Minibinder mutations against the RuvC resolvase

A histidine on a target loop, flanked by glycines, marks one side of the binding site on RuvC, the crossover junction endodeoxyribonuclease, here from the Patescibacteria group. Structures are modelled, and every gain, loss or tie in binding is computed rather than measured.

Target sequence: MRILAIDPGYERLGIAILEKNPGDKKETLLYSDCFKTSAKLAFVTRLSQIGKELERLIDEYQPKALAIETLFFTNNQKTAMCVSEARGVIIYTMASRGLSVHEYNPLQIKIAVTGHGKSDKKQVIAMVPRLIDIKKEIAHDDEYDAIAIGLTCMASEYRKIT

Starting minibinder, 88 residues: MDLKILFEYIDRIFKGVMEMKYDPSTDRIRIRLPLFGMEVVLDREPGDRLKATLTGKNGEKKEFYAKIENNSLEEIHEDISEEIMRLA

Predicted starting complex, target first:
């Protein structure tokens, strides 16, 4: 089973691709990145770039499922609308390619990754390298967050498939 | 209070990201921790006490005790989570 996990954001997308096959003890991290678009571009162009990047990753890695974090609305209404529109592009791109879509809220992610619903972001990030081998240096928390979303999806869905 | 009520409360909190089973014949809750390869077993003890047994990936066992009260459940959950992170 191979999944594509996304931490949706306004300026940055955390992206991770995880795999766990029958007989594996742990998930394997096949790909991770913090995908950015230029703030100088029109938002519609940035959405198109997001869609194209995701299509490239689907073609290269052929994942079966999308794992994505639920959207929380904050006091910054403009940012929330931009993230919601980006989520629309992400979900459409994946669903139109035949991927199943699975959404997780922060409580589910914290519980799955740390065993504790009141864990903070620092504790979640600290647990990720203990749960999956990471062979690169990660500079952005968004990338760790995407891996954590992917691990949560594996905890929830892998056993239902196998 | 039997552990069925506690099971329903915990099941609502975990929202399907952990495998949980309640056995009414033994009044026991089993919680599997998929990412850790660990298990927590909750048993009722005399005096309205809750016993939680964490079994680690390599068979390590540690026991935790709390009174069956909402606030005490949070403290035992935190202690269990710390041990999970230590063993992971």
């Amino acid at each position: 089973m191979r999944i594509l996990a996304i931490d949706p954001g306004y300026e940055r997308l955390g992206i991770a691709i995880l795999e766990k096959n029958p007989g594996d003890k742990k998930e394997t991290l096949l790909y991770s990145d913090c995908f950015k678009t230029s703030a100088k571009l029109a938002f519609v162009t940035r959405l198109s770039q997001i869609g194209k990047e995701l299509e490239r990753l689907i073609d290269e890695y052929q994942p079966k499922a999308l794992a994505i974090e639920t959207l929380f609305f904050t006091n910054n209404q403009k940012t929330a609308m931009c993230v919601s529109e980006a989520r629309g592009v992400i979900i459409y791109t994946m669903a139109s390619r035949g991927l199943s879509v699975h959404e997780y809220n922060p409580l589910q992610i914290k519980i799955a990754v740390t065993g504790h619903g009141k864990s903070d972001k620092k504790q979640v990030i600290a647990m990720v390298p203990r749960l999956i081998d990471i062979k690169k240096e990660i500079a952005h928390d968004d990338e760790y967050d995407a891996i954590a979303i992917g691990l949560t999806c594996m905890a929830s869905e892998y056993r239902k498939i196998t | 209070m039997d552990l069925k009520i506690l099971f329903e409360y915990i099941d609502r909190i975990f929202k399907g990201v952990m495998e949980m089973k309640y056995d009414p014949s033994t009044d026991r809750i089993r919680i599997r921790l998929p990412l850790f390869g660990m298990e927590v077993v909750l048993d009722r003890e005399p005096g309205d006490r809750l016993k939680a047994t964490l079994t680690g990936k390599n068979g390590e066992k540690k026991e935790f005790y709390a009174k069956i009260e909402n606030n005490s459940l949070e403290e035992i959950h935190e202690d269990i989570s710390e041990e999970i992170m230590r063993l992971a």

That histidine is H116, and the binder's second helix lies along its loop. Binder loops reach the target's helices around I111 and L131. Mutations always refer to the binder, and each variant is made from the baseline, the best design so far.

E78L changes a second-helix glutamate that rests against target H116. Compared with the starting design, it is predicted to reduce affinity. The variant has no reliable pose, so its contacts are unknown. A purely hydrocarbon side chain may be a poor match for this polar loop.

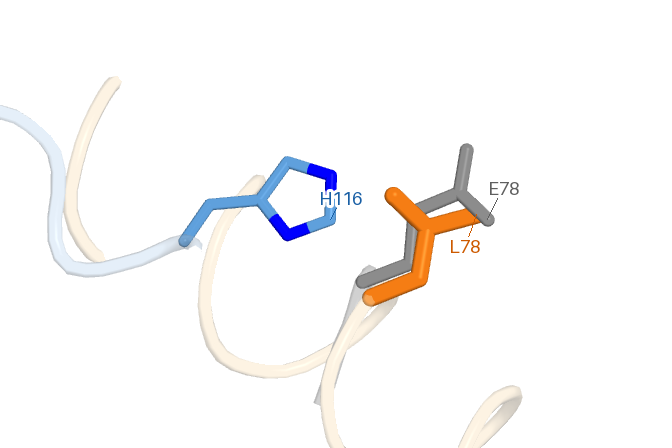
E78L beside target H116, with the old side chain in gray, the new one in orange and target residues in blue. The close-ups each come from a single predicted structure, whose polar contacts are dashed; the discussion ignores those that don't recur across predictions.

M18L alters a loop residue touching target I111, and M85Q a second-helix residue that touches target M127 and hydrogen-bonds to R130 through its backbone. With both, predicted binding comes out stronger, and this becomes the baseline. Those contacts persist, while Q85 also meets target T114 and hydrogen-bonds to its backbone. Binder F14 gains target L107, and V17 gains Y104. The glutamine amide offers a bond that methionine cannot, but neither mutation is tested alone.

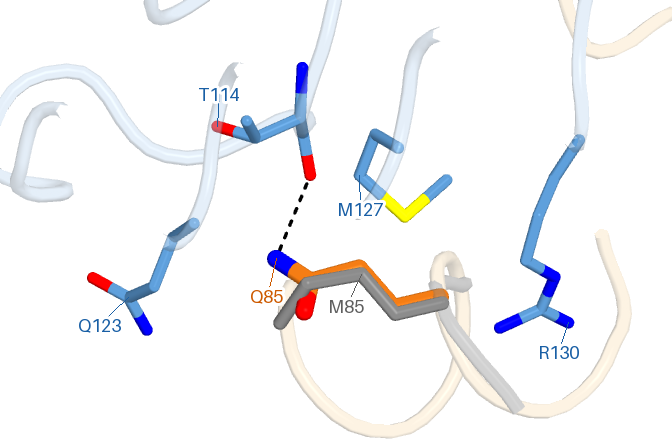
M85Q with target T114, Q123, M127 and R130.

The L35E variant replaces a loop leucine nestled among target A112, V113, L131, L151 and A155. It is predicted to be a far weaker binder than the baseline. No dependable pose emerges. The likely cause is the cost of stripping water from a carboxylate to bury it in a nonpolar pocket.

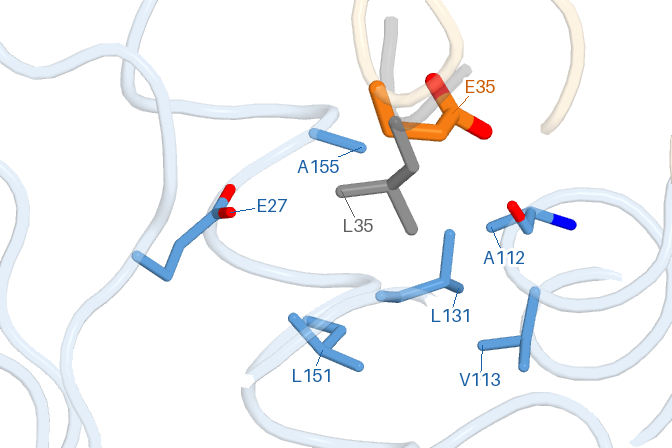
L35E, laid onto the earlier design's pose, with target E27, A112, V113, L131, L151 and A155.

V17A shortens a loop valine that lies against target Y104 and Q108. Predicted affinity is greatly diminished. A17 keeps only Q108, binder G16 loses its backbone hydrogen bond to target R159, and Q85 no longer presses against T114. The branched side chain may help seat the whole loop.

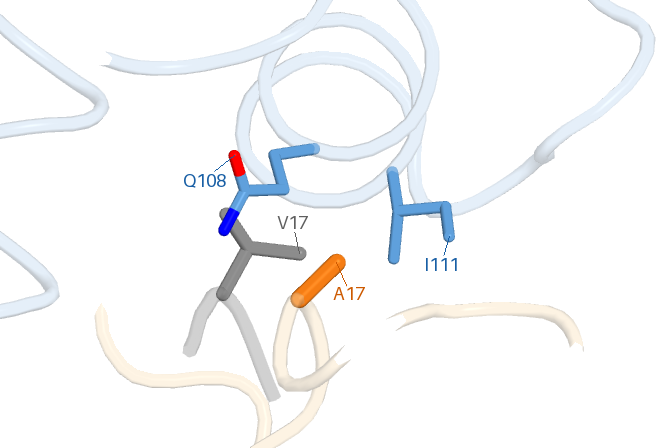
V17A with target Q108 and I111, the old binder laid onto the new pose.

S81R puts an arginine where a second-helix serine sits against target H116. Its computed effect is to weaken binding sharply. The complex cannot be modelled with confidence. The helix probably runs too close to the target loop here to admit a long, charged side chain.

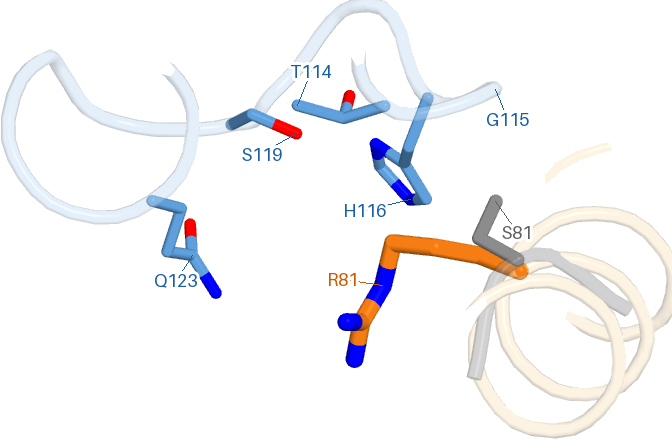
S81R with target T114, G115, H116, S119 and Q123.

F14I changes a first-helix phenylalanine touching target L107 and I111, while S81G removes the serine side chain beside H116. Predicted affinity rises, and the pair joins the baseline. I14 keeps only I111, and G81 just grazes target T114, G115 and H116. Binder V17 gains target A112, and H77 shifts its hydrogen bond from the backbone of target G115 to that of G117. Less bulk may allow a closer fit, though the credit cannot be divided.

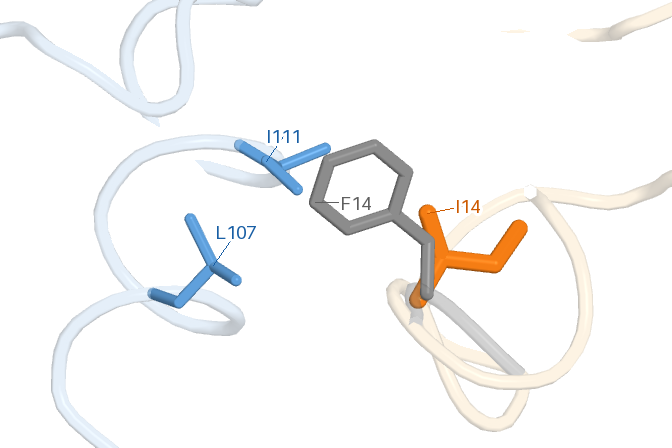
F14I with target L107 and I111.

I14A trims the same position further, shortening the isoleucine that contacts target I111. It is predicted to enhance affinity and is carried forward. A14 only brushes target Q108 and I111, but binder V17 now reaches I111, giving up Y104, and the K15 backbone hydrogen-bonds to Q108. H77 loses its bond to G117. A small residue at 14 seems to make room for the neighboring loop to settle.

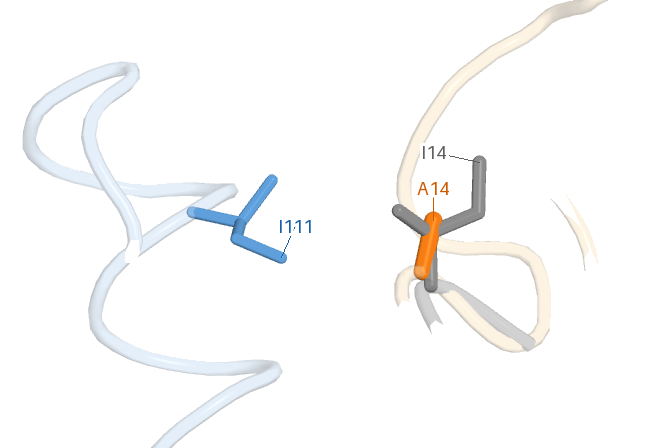
I14A beside target I111.

K15D, E74Q and E78Q come together. Loop residue K15 leans on target Q108 and bonds to it through the backbone, while on the second helix E74 forms a salt bridge with target K118 and E78 touches H116. Predicted binding comes out about equal, so the baseline stays. D15 keeps both interactions with Q108, whereas Q74 and Q78 hardly reach K118 and H116. Neither the charge at 15 nor the salt bridge appears essential, although opposing effects could cancel.

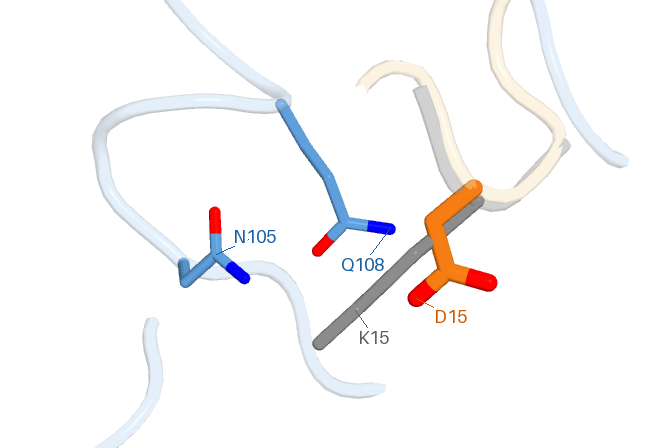
K15D with target N105 and Q108.

The L33V, A88Q variant changes a strand residue with no persistent target contact and the terminal alanine, whose backbone hydrogen-bonds to target R130. It is modelled as a weaker binder than the baseline. V33 stays out of contact and Q88 keeps its bond, but Q85 loses its hydrogen bonds to target T114 and R130, and L18 its backbone bond to R159. New contacts, from binder I13 to I111, E19 to R159 (a salt bridge) and E78 to H116 (a hydrogen bond), apparently do not compensate.

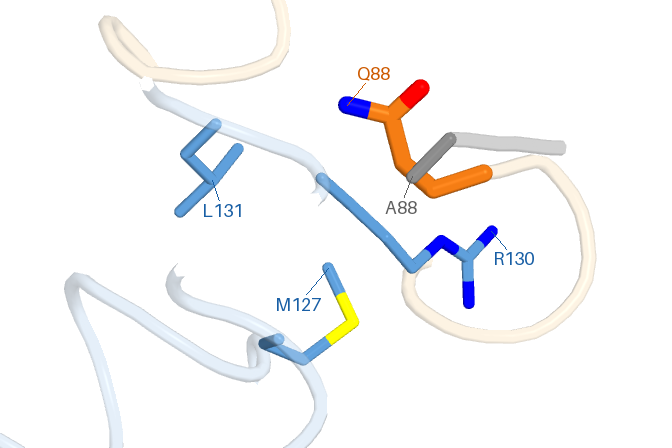
A88Q with target M127, R130 and L131.

K15G and V17A strip back the loop, where K15 meets target Q108 and V17 touches Q108, I111 and A112. Predicted affinity is diminished versus the baseline. G15 retains only the backbone bond to Q108 and A17 only the contact with A112, while binder G16 gains a backbone bond to target S156. Lost side-chain packing is a plausible cause, in line with V17A alone.

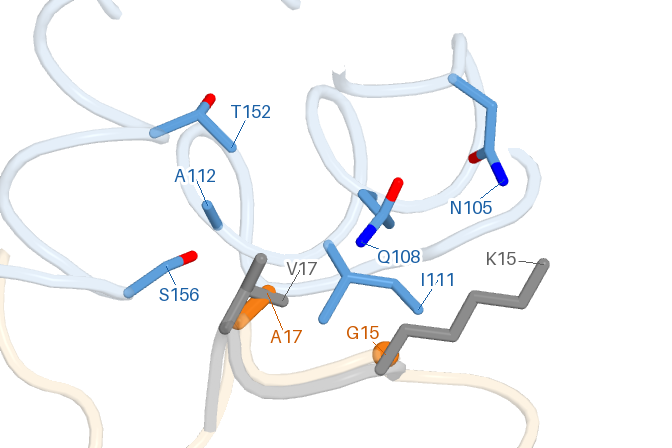
K15G and V17A with target N105, Q108, I111, A112, T152 and S156.

A88Q by itself enlarges the terminal residue whose backbone bonds to target R130. In the model, it weakens binding. Q88 lies against target M127 and no longer bonds to R130, and Q85 again loses its hydrogen bond to T114. The longer side chain may disturb the end of the helix, which could also account for the result with L33V.

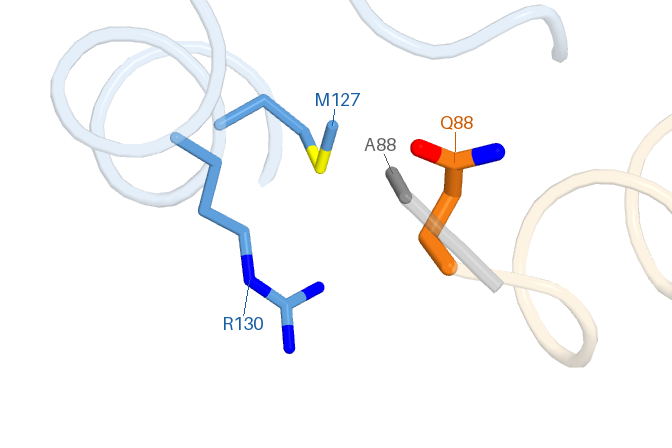
A88Q with target M127 and R130.

V17A is paired with H77F. The valine contacts target Q108, I111 and A112, and the second-helix histidine only skims target G115, H116 and G117. Predicted affinity falls steeply. A17 keeps all its partners and F77 grazes H116. Binder G16 gains a backbone bond to target S156, while L18 loses its own to R159. These small shifts do not explain so large a drop, though V17A has fared poorly in each setting.

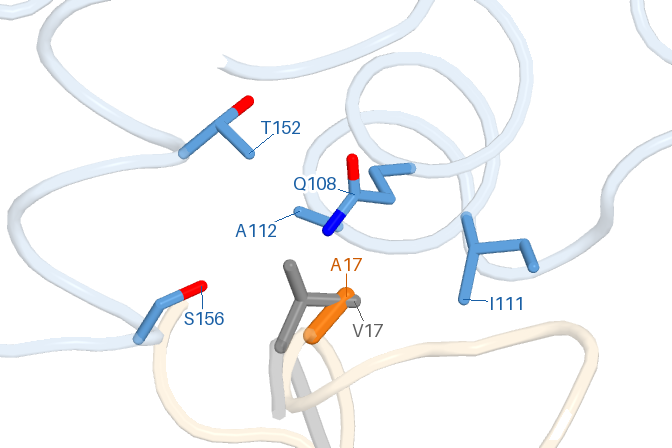
V17A with target Q108, I111, A112, T152 and S156.

E19Q neutralizes a first-strand glutamate lying against target R159. It is predicted to reduce affinity. Q19 scarcely reaches the arginine, and binder G16 and L18 both lose their backbone hydrogen bonds to it. The negative charge probably holds R159 where the loop can engage it.

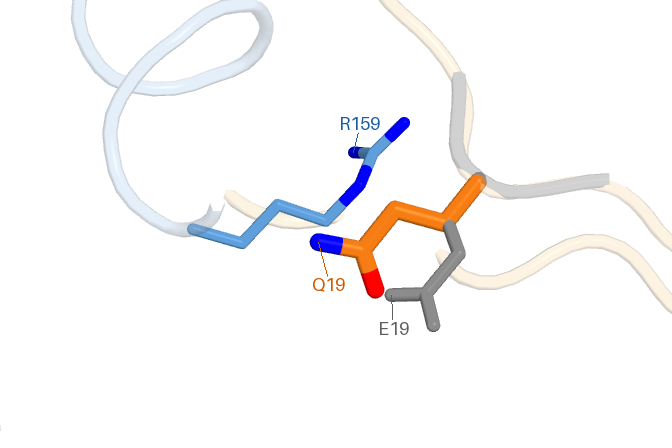
E19Q beside target R159.

I13V, F36L and E78D each shorten a side chain. First-helix I13 touches target L107, loop residue F36 spans target V113, T114, M127 and L131, and E78 rests on H116. Predicted binding comes out stronger, giving a new baseline. V13 keeps L107, L36 keeps only T114, and D78 adds a salt bridge to target K118 while staying on H116. Binder E82 and Q85 also reach H116, though Q85 lets go of T114 and V17 of Q108. A snugger fit along the histidine loop may be responsible, but no single mutation can be credited.

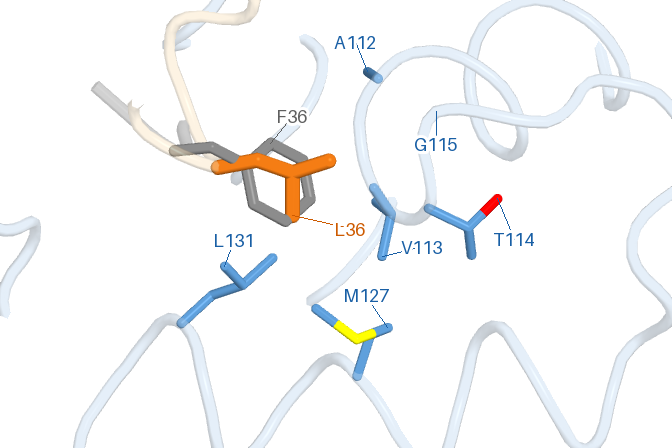
F36L with target A112, V113, T114, G115, M127 and L131.

The E19Q, E63I variant changes the glutamate against target R159 and a strand glutamate that makes no lasting target contact. It is predicted to be much the weaker binder. Q19 leaves R159 and only brushes target Y158, and I63 remains out of contact. Binder E82 and Q85 lose H116, while V17 regains Q108 and A88 meets M127. The direction agrees with E19Q alone, but the share due to E63I is unknown.

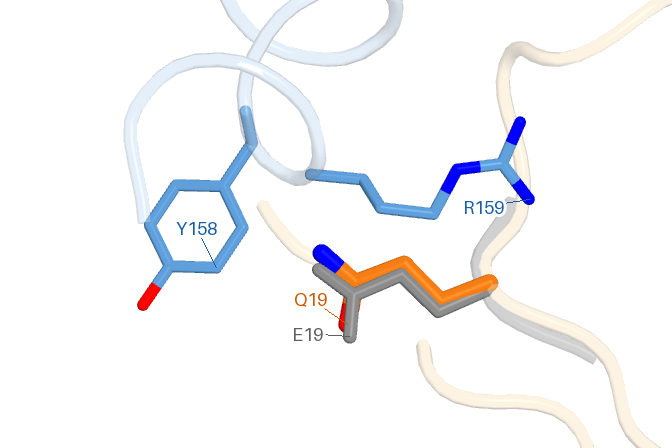
E19Q with target Y158 and R159.

The best design overall carries I13V, F14A, M18L, F36L, E78D, S81G and M85Q. It has a confidently modelled interface and is predicted to bind far better than the start.

Final sequence: MDLKILFEYIDRVAKGVLEMKYDPSTDRIRIRLPLLGMEVVLDREPGDRLKATLTGKNGEKKEFYAKIENNSLEEIHDDIGEEIQRLA

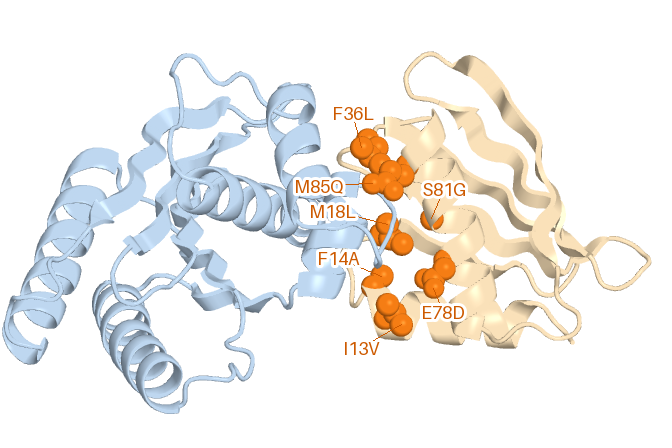
The final complex, with the target in pale blue, the binder in pale orange and side chains that differ from the start as orange spheres.

Against this target, the predictions favor a nonpolar core of contacts with polar partners at its edges. Binder L35 fills the pocket of target A112, V113, L131, L151 and A155, and V17 and L18 cover target I111, with a small residue at 14 leaving them room. Target R159 is best met by an acidic side chain at 19 and the backbone of binder residues 16 and 18.

Along target H116 and K118, the predictions favor a closely fitting helix with a polar residue at 78. The best design has aspartate there, glycine at 81 and glutamine at 85, although each arrived with other mutations. A terminal alanine preserves the backbone bond to target R130. The changes to avoid are a charge at 35, alanine at 17, loss of the acid at 19, leucine at 78, and long side chains such as arginine at 81 or glutamine at 88.